# Fitting an antibody to a nuclear transport factor 2 family protein

The surface this antibody Fv covered ran from a helix, across strands rich in hydrophobic side chains, to polar loops and a C-terminal tail. It belonged to a nuclear transport factor 2 family protein from Nitrospirota. All structures and binding effects here were computed, and none was measured.

Target: MSATNLQQRLEDLLSHIRQGKVIEAMNEFYDTDTVMQDNANPPTKGLAANIEREKQFMNGVKEWKGFHVTATGIGDNTTFYESAMDFIATNGQPVHMEQTSVAKWKNSKIVHERFYYDTGKRAS

Starting antibody: VH: QVQLVQSGAEVKKPGASVKVSCKGSGYFSPYANIHWVRQAPGQRLEWIGEIDPQYDETYYNQKFKGRVTLTVDISASTAYMELSSLRSEDTAVYYCARDLNFFFTHGGLDVWGQGTLVTVSS VL: DVVMTQSPLSLPVTPGEPASISCRSSQSLVLSNGKNGLNWYLQKPGQSPQLLIYGASNRASGVPDRFSGSGSGTDFTLKISRVEAEDVGVYYCMQTWAISLTFGQGTKVEIK

Antibody residues carry the prefix VH or VL and are numbered sequentially along each chain; residues without a prefix are the target's. Each mutant was compared with the parent sequence, meaning the best design up to that point.

## The tail and the helix

VL T96->D made the antibody bind better in the prediction, and joined the parent sequence. The threonine, in CDR-L3, had only grazed R122, and the aspartate made no lasting contact. VH H106 settled against G120 and VL W97 against R122, while the salt bridge from VH E50 to R122 and two hydrogen bonds disappeared. A negative charge may have suited the basic tail, but the contacts offered no clear explanation.

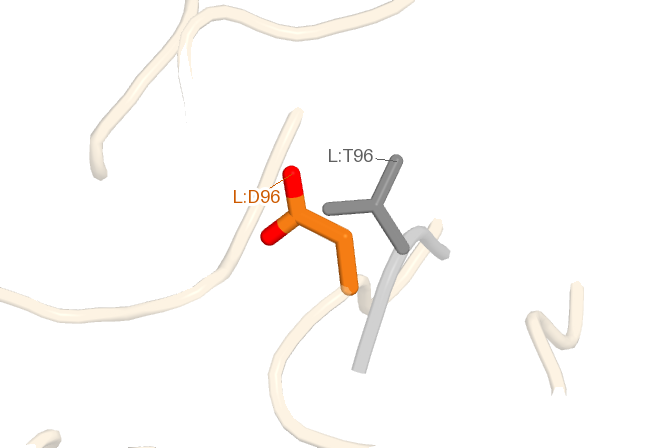
VL T96->D, with the old side chain gray and the new one orange; target residues, blue in these close-ups, were too distant to draw here. In every panel, a dashed line is a polar contact in that particular model; the text counts only contacts that most of the models share.

VH Y27->S appeared to have no real effect on predicted binding, so the tyrosine stayed. Its ring had rested on N59 and G60 in the target's helix, whereas serine held no steady contact. That packing seemed dispensable in this parent.

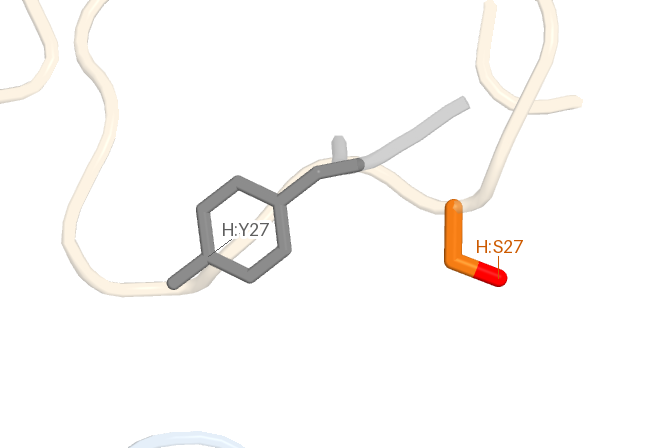
VH Y27->S, with the old binder overlaid on the new pose and no target residue near enough to draw.

## The strands and their neighboring loops

The VL Y54->H mutant was predicted to associate far less readily than the parent sequence. This framework tyrosine had packed against Q93. With the smaller, more polar histidine, the complex could not be modelled reliably, leaving the structural cause unclear.

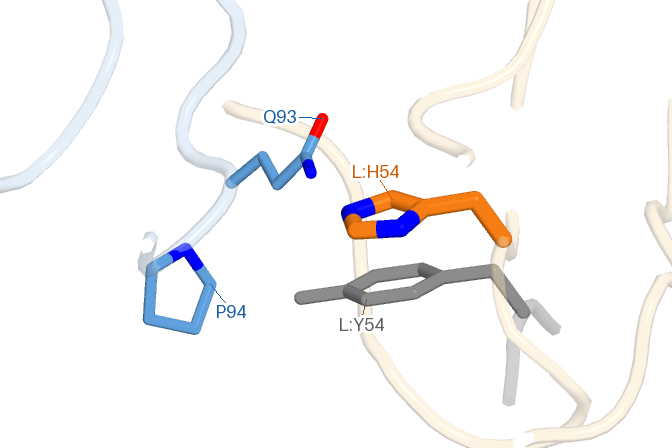
VL Y54->H beside target residues Q93 and P94.

Predicted binding under VH F103->P was roughly preserved, and the mutation was not kept. The CDR-H3 phenylalanine had touched F57, M97 and Y117, and proline retained the last two. VL I99 gained contact with S124 as VH H106 left G120. A smaller nonpolar ring apparently sufficed in this setting.

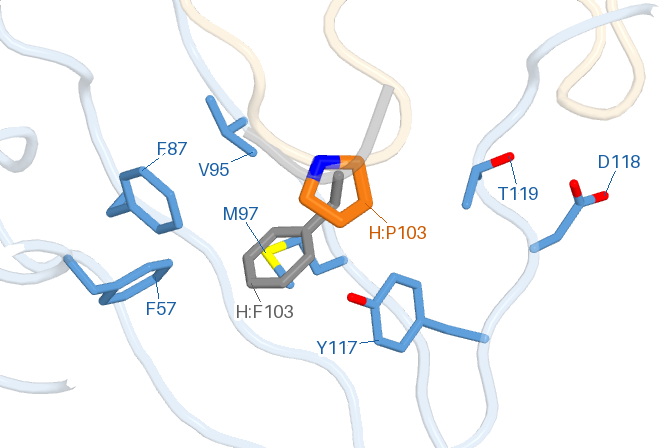
VH F103->P among target residues including F57, M97 and Y117.

VH G107->V made the antibody a far worse binder in the model. Glycine had hydrogen-bonded to Q93 through its backbone, while the valine mutant yielded no trustworthy placement on the target. Glycine allows close approaches and backbone angles that a branched residue resists, and either could have mattered.

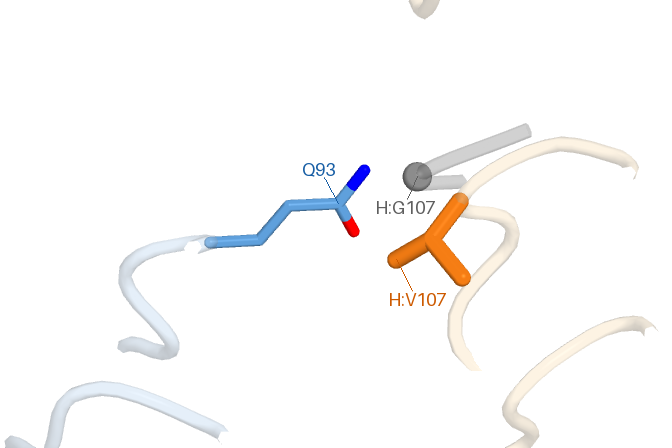
VH G107->V next to target residue Q93.

VH F104->G appeared to improve predicted binding and was carried forward. The ring had leaned on T119, which glycine only brushed. VH F103 now reached F87, the salt bridge from VH E50 to R122 returned, and VH Y55 again hydrogen-bonded to N41, although two packing contacts with the tail were lost. Removing the bulk may have let CDR-H3 and its neighbors seat more comfortably.

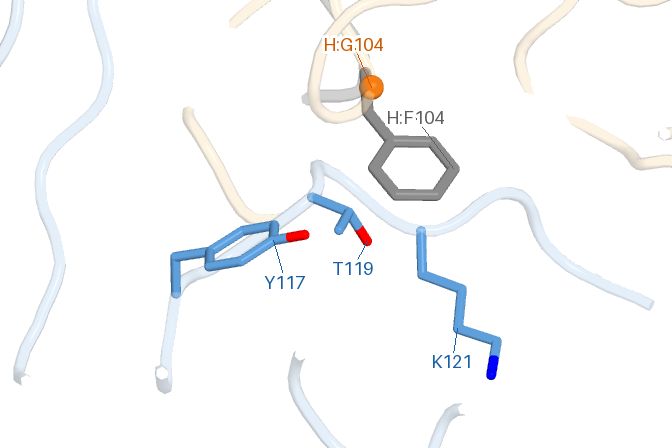
VH F104->G with target residues Y117, T119 and K121.

Made on this new parent, the VL Y54->H mutant was expected to associate less readily. This time histidine packed on Q93 as tyrosine had, but G120 lost its hydrogen bond from VH H106 and its contact with VL N33. Touching Q93 was evidently not enough, and the larger ring may also have helped position the surrounding loops.

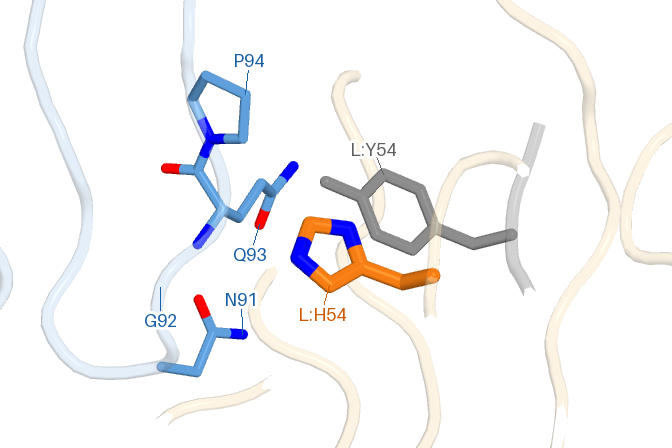
VL Y54->H alongside target residues N91, G92, Q93 and P94.

Modelled binding under VH L100->T was impaired. Leucine had packed against N91, which the shorter threonine scarcely reached. VH F103 also lost M85 and F87, and VH Y55 lost its bond to N41, suggesting that leucine supported the fit beyond its own contact.

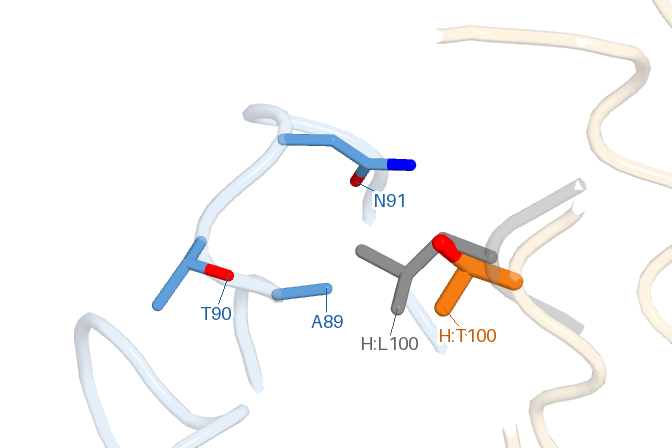
VH L100->T near target residues A89, T90 and N91.

VH F103->G left the antibody binding about the same in the prediction, and was not adopted. The ring had contacted F57, M85, F87, M97 and Y117, whereas glycine only skimmed the surface. New hydrogen bonds linked VH Y31 and VH Q54 to R53, and VH Y55 to D38, while contacts with R122, N41 and A89 were lost. This rearrangement may have offset the missing hydrophobic packing.

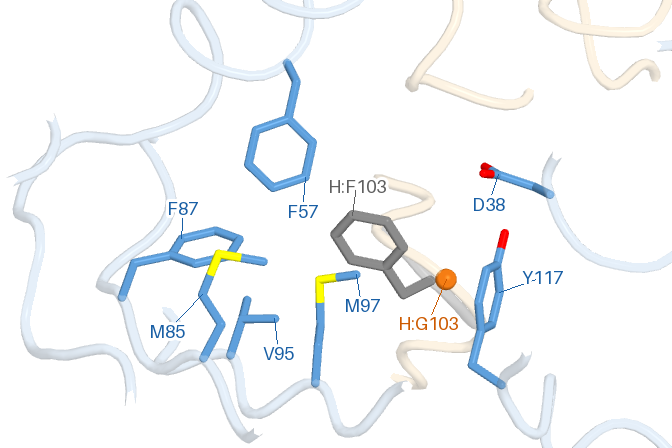
VH F103->G facing target residues including F57, M85, F87, M97 and Y117.

## The rim of the interface

VH H106->L appeared to make little difference to computed binding, and histidine remained. Both side chains lay against R122, but leucine lacked the hydrogen bond to the G120 backbone, and VL N33 also lost touch with G120. Those contacts seemed to count for little, so their loss alone probably did not explain the VL Y54->H result.

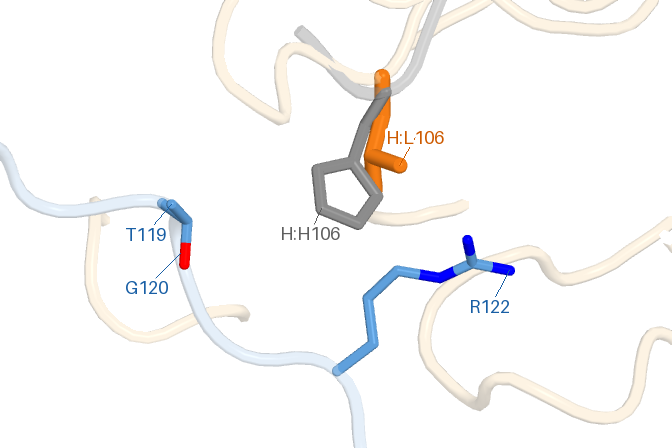
VH H106->L with target residues T119, G120 and R122.

The VH P30->I mutant was predicted to associate far more readily, and became the parent sequence. In the preceding parent, this CDR-H1 proline had no stable contact. Isoleucine packed against R53 and Q56 and made a backbone hydrogen bond to Q56. VH S29 also met Q56, while VH H106 gave up its bond to G120. Replacing proline frees the backbone and restores its amide hydrogen, and isoleucine can cover the carbon-rich stems of arginine and glutamine. Both effects plausibly helped.

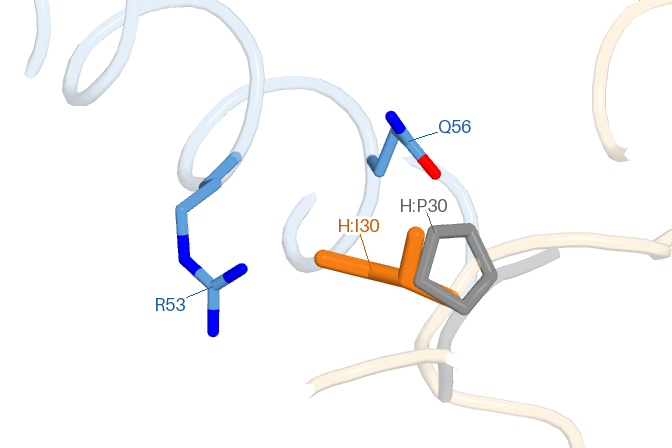
VH P30->I beside target residues R53 and Q56.

Predicted binding under VH D110->L was severely impaired. Aspartate had hydrogen-bonded to N91, whereas leucine merely rested against it. VH Y27 also lost a bond to the Q56 backbone, and VH F103 lost F87. The asparagine's amide probably needed a polar partner here, a role that a hydrocarbon of similar shape could not fill.

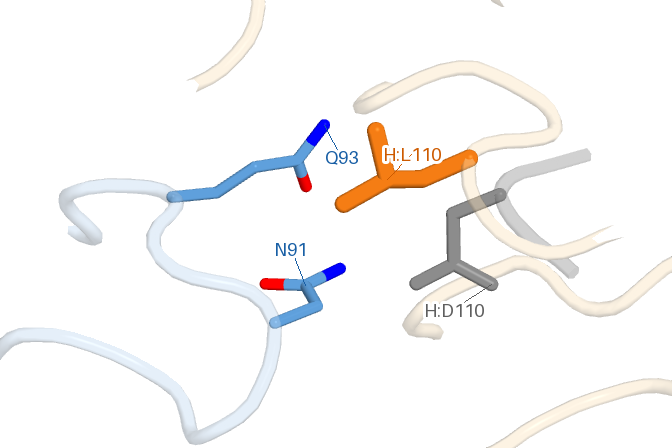
VH D110->L with target residues N91 and Q93.

VL S32->R made no appreciable difference to modelled binding, so serine stayed. Its hydrogen bond to D118 became a salt bridge, but the arginine also lay against the positively charged K121. Attraction and repulsion may have roughly cancelled.

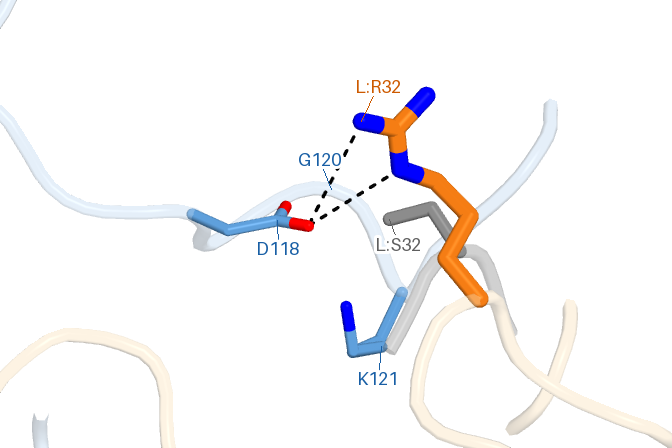
VL S32->R near target residues D118, G120 and K121.

## The surface beneath CDR-H3

VH F103->P, repeated on the current parent, appeared to impair predicted binding greatly. Proline again kept M97 and Y117, but now gave up M85 and F87 as well as F57. Added contacts from VH Q54 to R53 and VH H106 to G120 did not compensate. Since the earlier attempt, the parent had acquired VH F104->G + VH P30->I, which may have favored a pose more dependent on the ring. Lost packing alone was an incomplete explanation, because glycine had shed it without penalty before VH P30->I arrived.

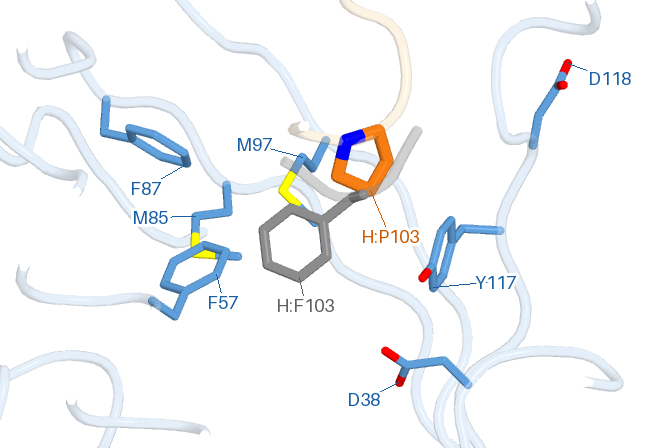
VH F103->P among target residues including F57, M85, F87, M97 and Y117.

The VH L100->P mutant was computed to associate less readily than the parent sequence. Like threonine, proline hardly reached N91, and VH F103 again lost F87. The bond from VH Y27 to Q56 also went, though VH Q54 and VH D110 gained packing on R53 and N91, respectively. Both substitutions pointed to the value of leucine's reach.

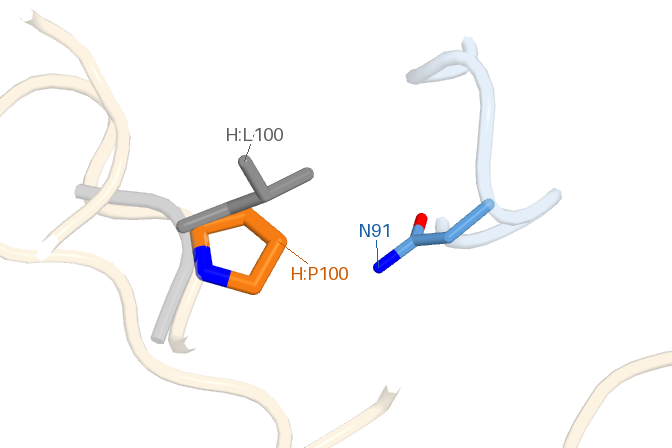
VH L100->P next to target residue N91.

## The whole interface

The best design carried VL T96->D + VH F104->G + VH P30->I. It was predicted to bind far better than the start, with a confidently modelled interface.

Final antibody: VH: QVQLVQSGAEVKKPGASVKVSCKGSGYFSIYANIHWVRQAPGQRLEWIGEIDPQYDETYYNQKFKGRVTLTVDISASTAYMELSSLRSEDTAVYYCARDLNFFGTHGGLDVWGQGTLVTVSS VL: DVVMTQSPLSLPVTPGEPASISCRSSQSLVLSNGKNGLNWYLQKPGQSPQLLIYGASNRASGVPDRFSGSGSGTDFTLKISRVEAEDVGVYYCMQDWAISLTFGQGTKVEIK

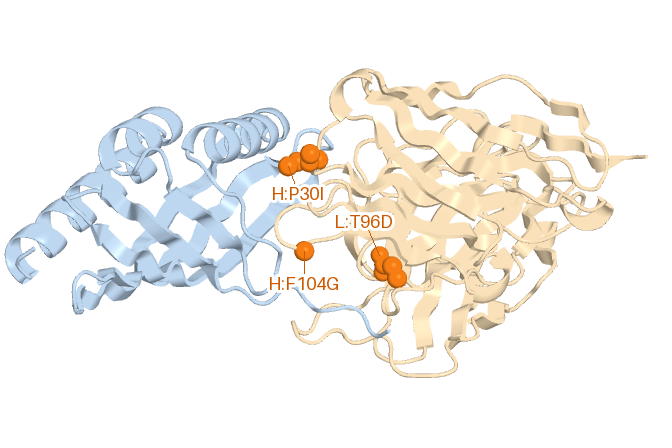
The final complex, with the target pale blue, the antibody pale orange and the side chains that differ from the start as orange spheres.

The predictions favored a binder that held both the target's helix and the region around N91 and Q93. At the helix, that meant isoleucine over proline at VH 30, against R53 and Q56. Around N91, it meant leucine's nonpolar reach at VH 100 and a hydrogen-bonding aspartate at VH 110. At Q93, it meant glycine at VH 107 and tyrosine at VL 54. Glycine at VH 104 and aspartate at VL 96 were also preferred, despite little direct contact.

VH F102, which was never varied, and VH F103 covered the hydrophobic patch, and the latter was best left aromatic in the final background. VH 27, VH 106 and VL 32 each tolerated the one substitution tried. The changes to avoid, by these predictions, were shortening VH L100, making VH D110 nonpolar, adding bulk at VH G107, and putting histidine at VL 54 or proline at VH 103, even though an earlier parent had accepted that proline.